A minibinder against an RNase III domain-containing protein

A tryptophan lies among the helical residues that form this site on an RNase III domain-containing protein from Verrucomicrobiota, in the company of nonpolar, acidic and basic side chains. The binder is a 90-residue helical miniprotein. All structures and binding outcomes here are computed predictions rather than measurements.

Target sequence: MKVDEVALTKEREEAWIGDAVLALYVREWILARGEGLDGEAFIRFTSNDFLRLHGNPTSVEAEIGRVYQDNDLQAGFDWIETNLLPRFLNREKQLAARDKAGRKKKR

Starting binder: SEESKKLHLIIRDLLRKAKKKVREIRANPGNFSEAERQAVLAYLRKLLKIIQAEIARIKAKDDGDDEDDILIEMFKFQAAKSRIAISRIS

Structure prediction before any mutation:
Amino acid sequence: MKVDEVALTKEREEAWIGDAVLALYVREWILARGEGLDGEAFIRFTSNDFLRLHGNPTSVEAEIGRVYQDNDLQAGFDWIETNLLPRFLNREKQLAARDKAGRKKKR
Amino acid sequence: SEESKKLHLIIRDLLRKAKKKVREIRANPGNFSEAERQAVLAYLRKLLKIIQAEIARIKAKDDGDDEDDILIEMFKFQAAKSRIAISRIS
């Protein structure tokens, strides 16, 4: 019982750190695109709805936190870029396609 | 393509190592000669050219693969990182 509580607390603390690493990565990615301060894209990328596509959101953030703590910030960024960015780009492409199809049905 | 995915991972690793060298130069500029700084710049510019060539190759192939758009965006991000690194030690 106490071992399970320690494990849950550790995961939440790791996720606390991983949340900051993810937020920094995403903000830098948004700026690198040259399209301005896109707060809505930031919210979508960091949302539980998006993270759930990869795994449990707290566990995803905890993994990022562990990678950062065990290595460095760049390793945390590399993990996000490998495991989350392609999924986000694909989801954004799908949402854009649905918006075009749903918005403009005129001949 | 599988080749583009492999190239992206190779470029990411090379850029990570080059960015580490950029951080070292910025932290202790007196430890590096002008020749060493120019060598890092030349290397970064070479990486940028390779990235831009791969983007052009994917676009020219124009095979309708949904993955192509994702790969292009990922390479564009590596290009942006390369440009930032160049700026930091120029």
């Amino acid at each position: 019982m106490k071992v399970d509580e320690v494990a849950l607390t550790k995961e939440r603390e790791e996720a606390w750190i991983g949340d900051a690493v993810l937020a920094l990565y995403v903000r830098e990615w948004i700026l690198a695109r040259g399209e301005g301060l896109d707060g809505e894209a930031f919210i979508r990328f960091t949302s539980n709805d998006f993270l759930r596509l990869h795994g449990n959101p707290t566990s995803v953030e905890a993994e990022i936190g562990r990678v950062y703590q065990d290595n460095d910030l760049q390793a945390g960024f590399d993990w996000i870029e490998t495991n989350l960015l392609p999924r986000f780009l694909n989801r954004e492409k799908q949402l854009a396609a649905r918006d075009k199809a749903g918005r403009k049905k005129k001949r | 393509s599988e080749e583009s995915k492999k190239l992206h991972l190779i470029i990411r690793d090379l850029l990570r190592k080059a960015k580490k060298k950029v951080r070292e130069i910025r932290a202790n500029p007196g430890n590096f000669s002008e020749a060493e700084r120019q060598a890092v710049l030349a290397y970064l510019r070479k990486l940028l050219k390779i990235i831009q060539a791969e983007i052009a190759r994917i676009k020219a192939k124009d095979d309708g693969d949904d993955e192509d758009d994702i790969l292009i965006e990922m390479f564009k991000f590596q290009a942006a990182k390369s440009r930032i690194a160049i700026s930091r030690i120029s």

On the binder's first helix, R12 hydrogen-bonds to target T82 and R16 pairs with target D78. Its third helix sets F77 against target Y25, W29, A32 and E81, and I70 against target P86, L89 and N90. Each variant is made from, and compared with, the best design so far, called the incumbent.

Applied to the starting design, R12S+D69Y+I70M+F77I is predicted to disfavor binding strongly. The substitutions shorten the hydrogen-bond donor to target T82, remove a carboxylate paired with target K93, reshape the side chain at target P86 and take away the ring beside target W29. No reliable complex emerges, and the blame cannot be apportioned.

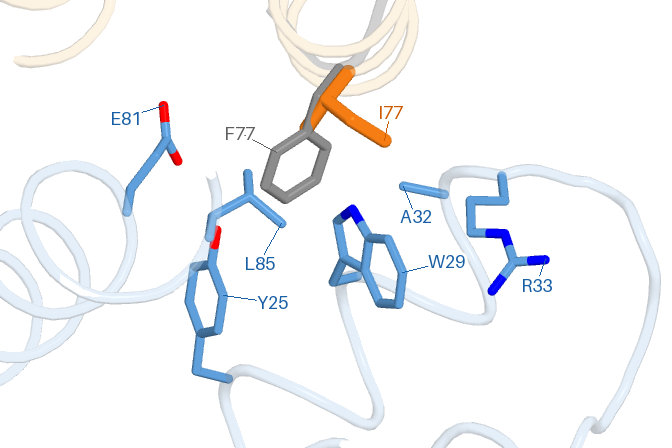
Binder F77I near target Y25, W29 and A32, with the old side chain gray, the new one orange and target residues blue. Here and below, any dashes link polar atoms that lie close in one sampled model; a bond that most other predictions lack is treated as absent in the text.

Here R16M+D66G+D69N+E73H is examined. Predicted binding is greatly diminished, and the binder's placement becomes uncertain. In the incumbent, R16 forms a salt bridge with target D78, D66 and D69 do so with target K93, and E73 rests on target L89. Losing these charge pairs together is a plausible cause.

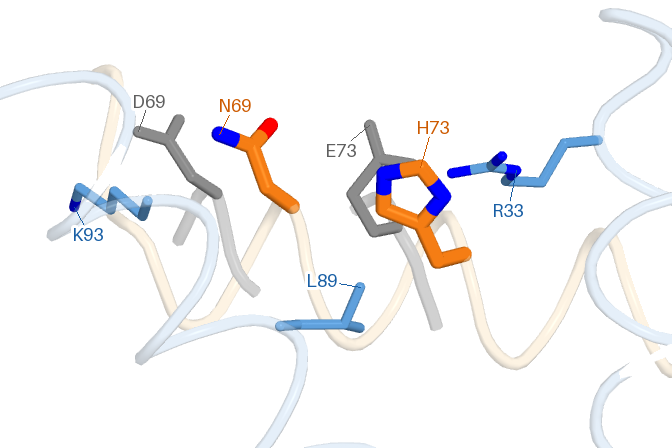
Binder E73H and D69N with target R33, L89 and K93.

For this binder, K19A+D66W+F77M+Q78R is expected to hinder binding severely. Binder K19 only grazes target Q74, but D66 pairs with target K93, F77 lies against target Y25 and W29, and Q78 hydrogen-bonds to target E81. Without a dependable model of the new complex, what the replacements do is unknown.

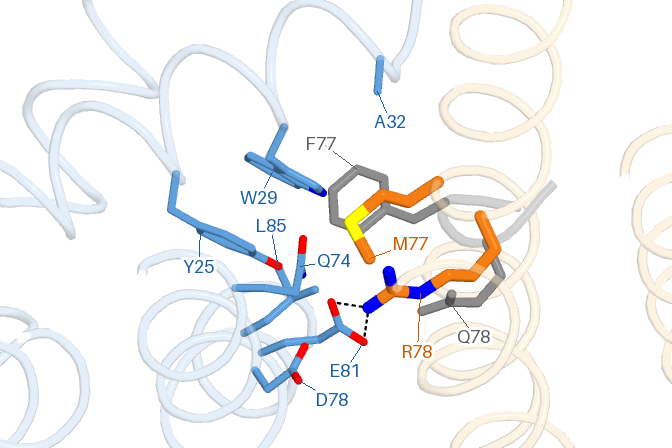
Binder F77M and Q78R with target Y25, W29, D78 and E81.

When F77Y is applied, binding to the target should strengthen. Tyrosine keeps the phenylalanine's contacts with target Y25, W29, A32 and E81, while binder M74 gains contact with target L85 and L89. The added hydroxyl shows no hydrogen bond to the target, so the benefit may come from a better seating of the helix. This variant becomes the incumbent.

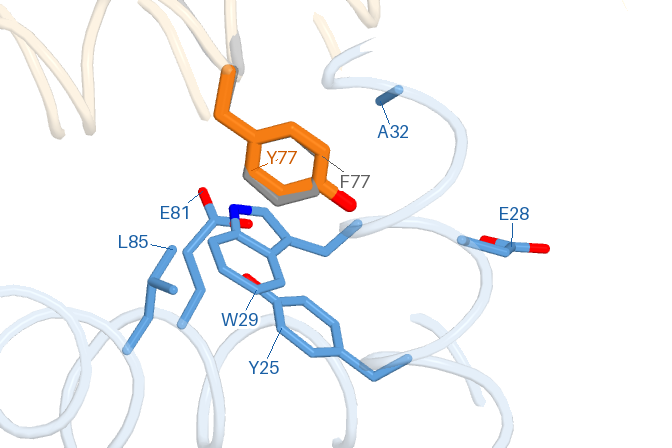
Binder F77Y with target Y25, W29, A32 and E81.

Following F32Y+Q78Y+S82V+I84L, the target is predicted to be bound far worse than by the incumbent. Binder F32 and S82 have no lasting target contact, whereas Q78 hydrogen-bonds to target E81 and I84 touches target A32. The interface substitutions are the likelier causes, although the variant cannot be placed with confidence.

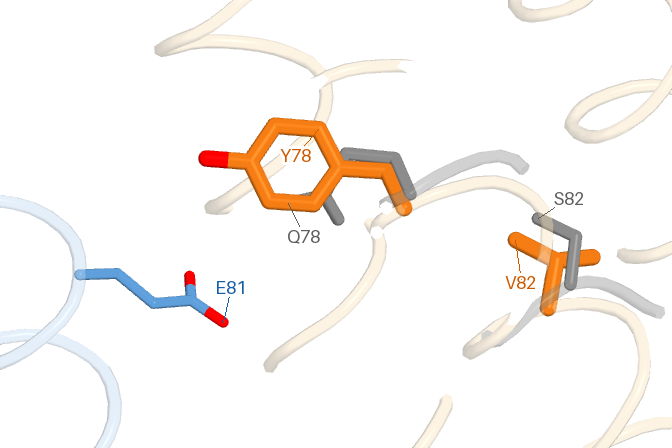
Binder Q78Y and S82V with target E81.

With R12V+R16P+E73I+I84Q, modelled binding gets much worse, and no credible arrangement is found. The arginines that reach target Q74, D78 and T82 are gone, and the side chains meeting target L89 and A32 are altered. Proline, which lacks a backbone amide hydrogen, may also distort the binder's first helix.

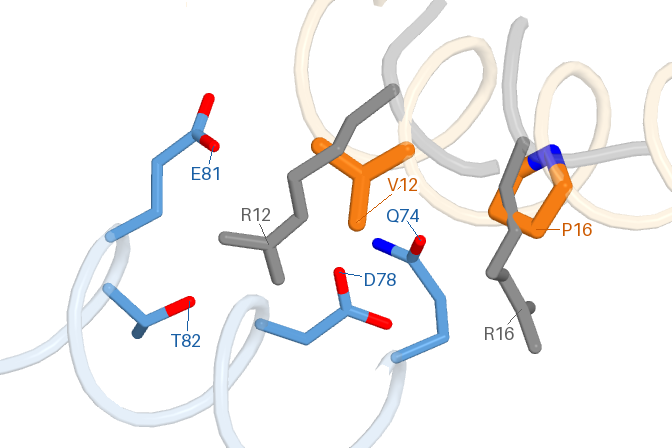
Binder R12V and R16P with target Q74, D78, E81 and T82.

Applied to the incumbent, R16N is predicted to favor binding strongly. Arginine lies along target Q74 and forms a salt bridge with target D78; asparagine stays against Q74 and hydrogen-bonds to both. A short amide may fit this spacing better and lose less freedom on binding. The gain comes even though binder D13 now sits close to the like-charged target D78. R16N is carried forward with F77Y.

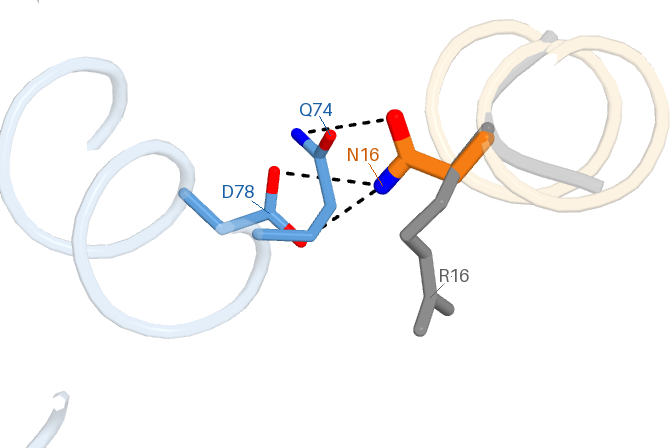
Binder R16N with target Q74 and D78.

Here I70V is examined. Computed binding is essentially unaffected. Valine, also branched but one carbon smaller, meets target P86, L89 and N90 as isoleucine does, suggesting that the extra carbon contributes little. The incumbent keeps I70.

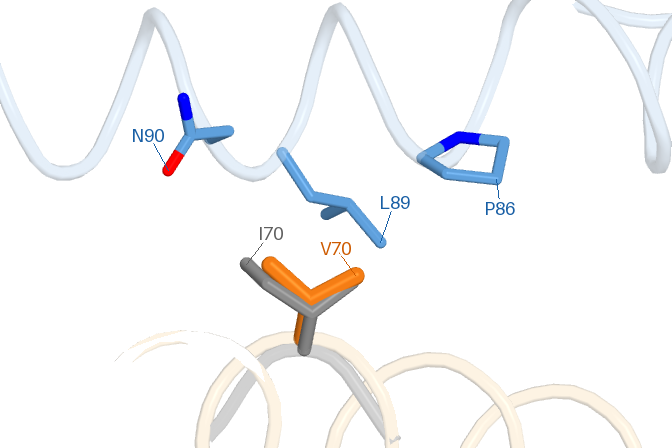
Binder I70V with target P86, L89 and N90.

For this binder, D66S+E73D+A80V+K81R is expected to hinder binding severely. Binder S66 makes a backbone hydrogen bond with target K93, which D66 only brushes, and D73 and V80 retain contact with target L89 and A32 respectively. Binder R81, however, gives up the lysine's salt bridge to target E81 and merely skims target Q74. Packing is also lost between binder D69 and target K93, and between binder M74 and target L89. Even modest substitutions, taken together, appear able to unseat the helix.

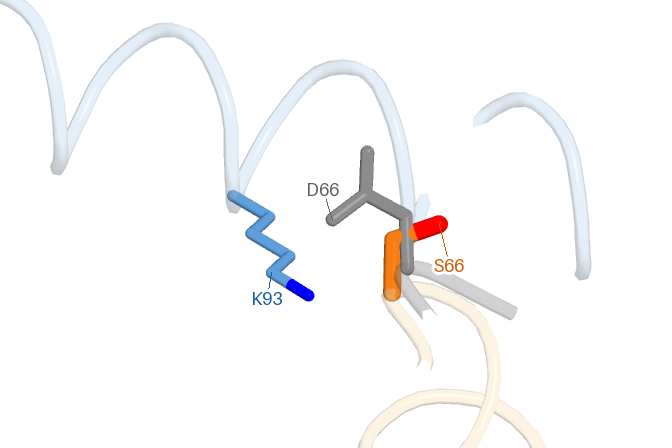
Binder D66S with target K93.

When Q78Y is applied alone, predicted binding weakens sharply. The glutamine's hydrogen bond to target E81 is removed, and the binder no longer has a well-defined position. A bulky, rigid ring probably cannot stand in for the flexible amide here. This substitution could by itself account for the earlier loss with F32Y+Q78Y+S82V+I84L.

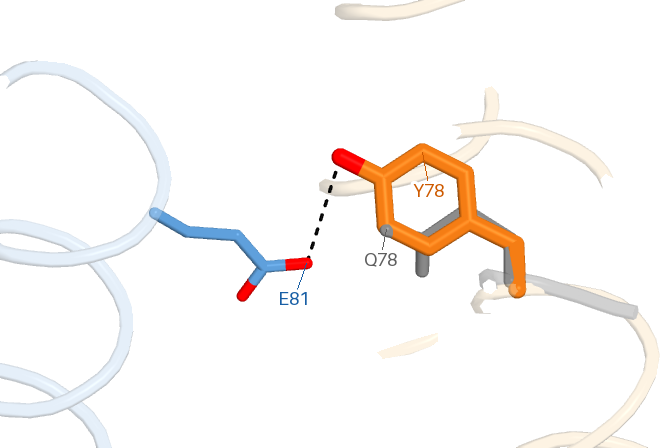
Binder Q78Y with target E81.

Following R23K, the target is predicted to be bound about as well as by the incumbent. Neither side chain at this first-helix position makes a persistent target contact, and the positive charge is conserved. R23 stays.

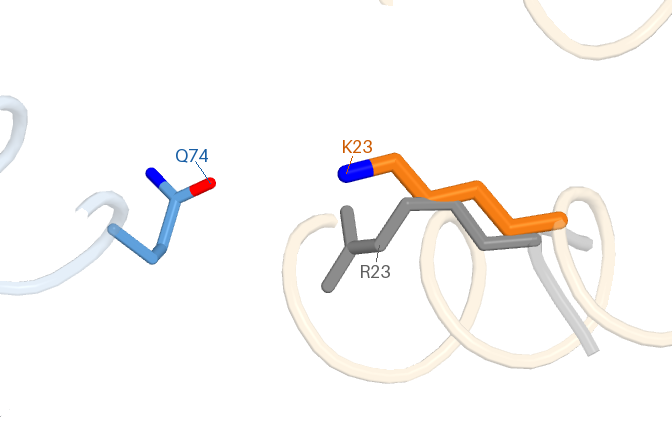
Binder R23K with target Q74.

With R23A+D66L+E73H+Q78M, modelled binding gets worse. Several contacts are nevertheless gained: binder L66 settles against target K93, H73 hydrogen-bonds to target W29 while still touching L89, and binder K19 hydrogen-bonds to target Q74. Position 23 remains out of contact. Binder M78 loses the hydrogen bond to target E81, which may outweigh the gains, though this variant does not isolate it.

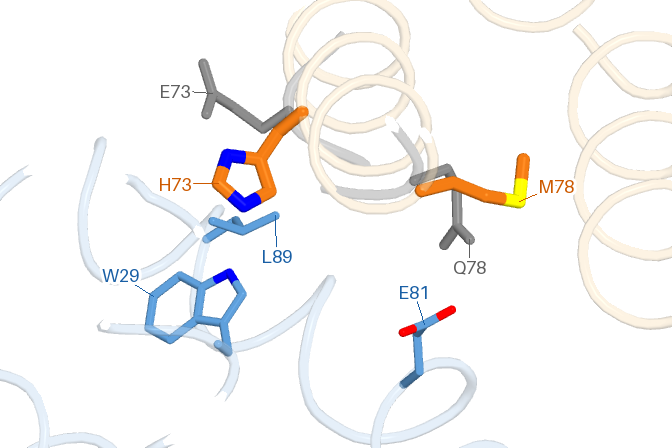
Binder E73H and Q78M with target W29, E81 and L89.

Applied to the incumbent, R12V is predicted to disfavor binding. By this stage binder R12 forms salt bridges with target D78 and E81 as well as its hydrogen bond to target T82. Valine scarcely reaches the acids, so this position seems to need the length and positive charge that arginine supplies. The close approach of binder D13 to target D78 also disappears, evidently without making up the loss.

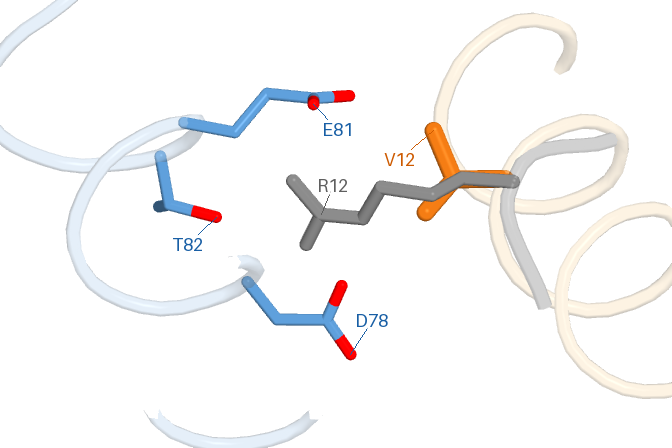
Binder R12V with target D78, E81 and T82.

Here K19T+D66Q+I70Q+I84L is examined. Computed binding is greatly diminished. Binder Q66 hydrogen-bonds to target N90, and Q70 to the backbone of target P86, but Q70 lacks the isoleucine's packing against target L89 and N90. Binder L84 leaves target A32, and T19 loses a faint contact with target Q74. Elsewhere, target E81 loses its bonds to binder R12 and Q78, and target L89 its contact with binder M74. The new hydrogen bonds seem a poor exchange for these losses.

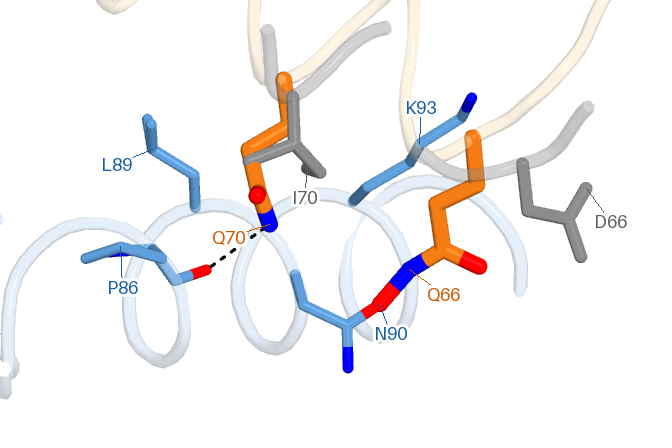
Binder I70Q and D66Q with target P86, L89, N90 and K93.

For this binder, D13K+K19R+Q52E+D65S is expected to help binding. D13K removes the negative charge near target D78, although the lysine finds no steady partner. Binder R19 brushes target E28 as well as Q74, E52 and S65 stay out of contact, and binder D66 now lies against target K93. Relief of charge repulsion is a reasonable explanation, but no substitution is tested alone. All four pass into the incumbent.

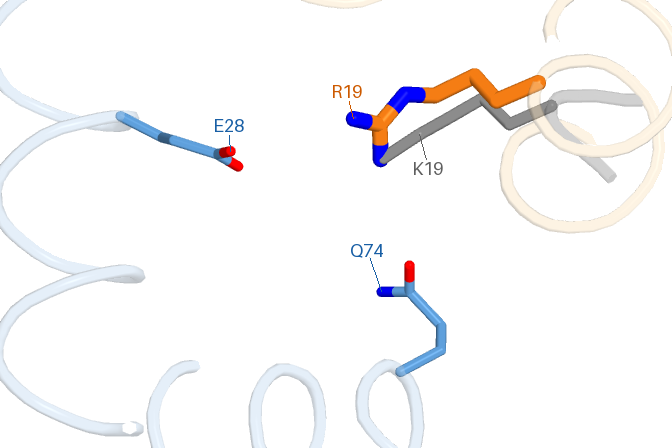
Binder K19R with target E28 and Q74.

When I70Y is applied, predicted binding weakens. Tyrosine keeps contact with target P86 and L89 but not N90. Binder D66, M74 and Y77 lose their packing against target K93, L89 and E81 respectively, while binder R12 gains a hydrogen bond to the backbone of target D78. The ring may be too large to let the third helix lie flush, and I70 is retained.

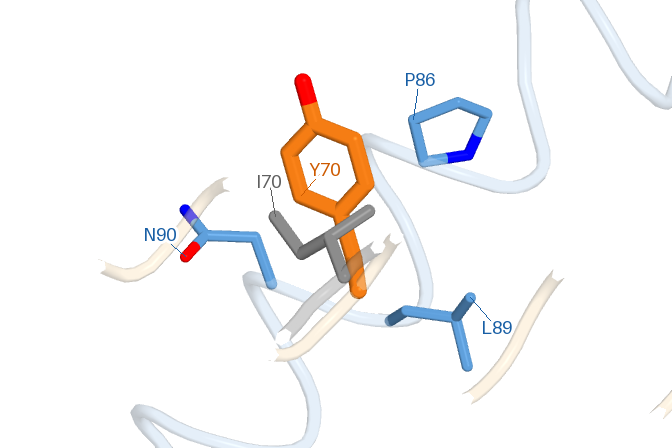
Binder I70Y with target P86, L89 and N90.

The best design overall carries D13K+R16N+K19R+Q52E+D65S+F77Y. It is predicted to bind far better than the starting design, and its interface is modelled with confidence.

Final binder: SEESKKLHLIIRKLLNKARKKVREIRANPGNFSEAERQAVLAYLRKLLKIIEAEIARIKAKDDGSDEDDILIEMFKYQAAKSRIAISRIS

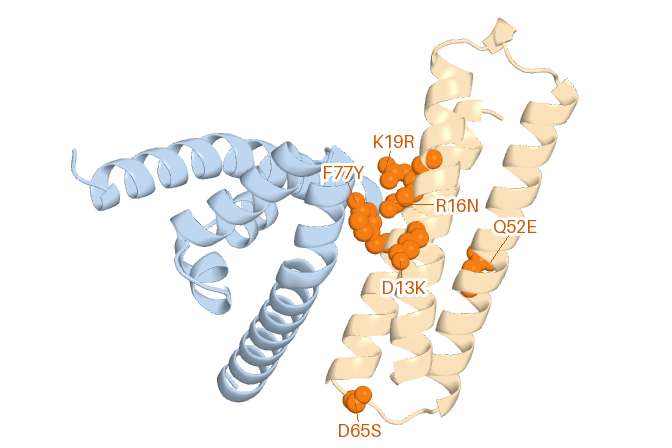
The final complex, with the target pale blue, the binder pale orange and side chains that differ from the start as orange spheres.

The predictions favor a binder that meets the target's polar patch of Q74, D78, E81 and T82 with side chains of suitable reach: a long, positive arginine at binder position 12, a short asparagine at 16, glutamine at 78 and probably lysine at 81. For the more nonpolar surface they favor tyrosine over phenylalanine at binder position 77, against target Y25, W29 and A32, and isoleucine or valine at 70, against target P86, L89 and N90. Supporting contacts, none tested singly, come from binder M74 at target L85, P86 and L89, binder E73 at target L89, binder A80 and I84 at target A32, and binder D66 and D69 at target K93.

The predictions disfavor tyrosine at binder positions 70 and 78, valine at 12 and, less certainly, an acid at 13 facing target D78. They also weigh against changing several interface residues at once, even when new hydrogen bonds result.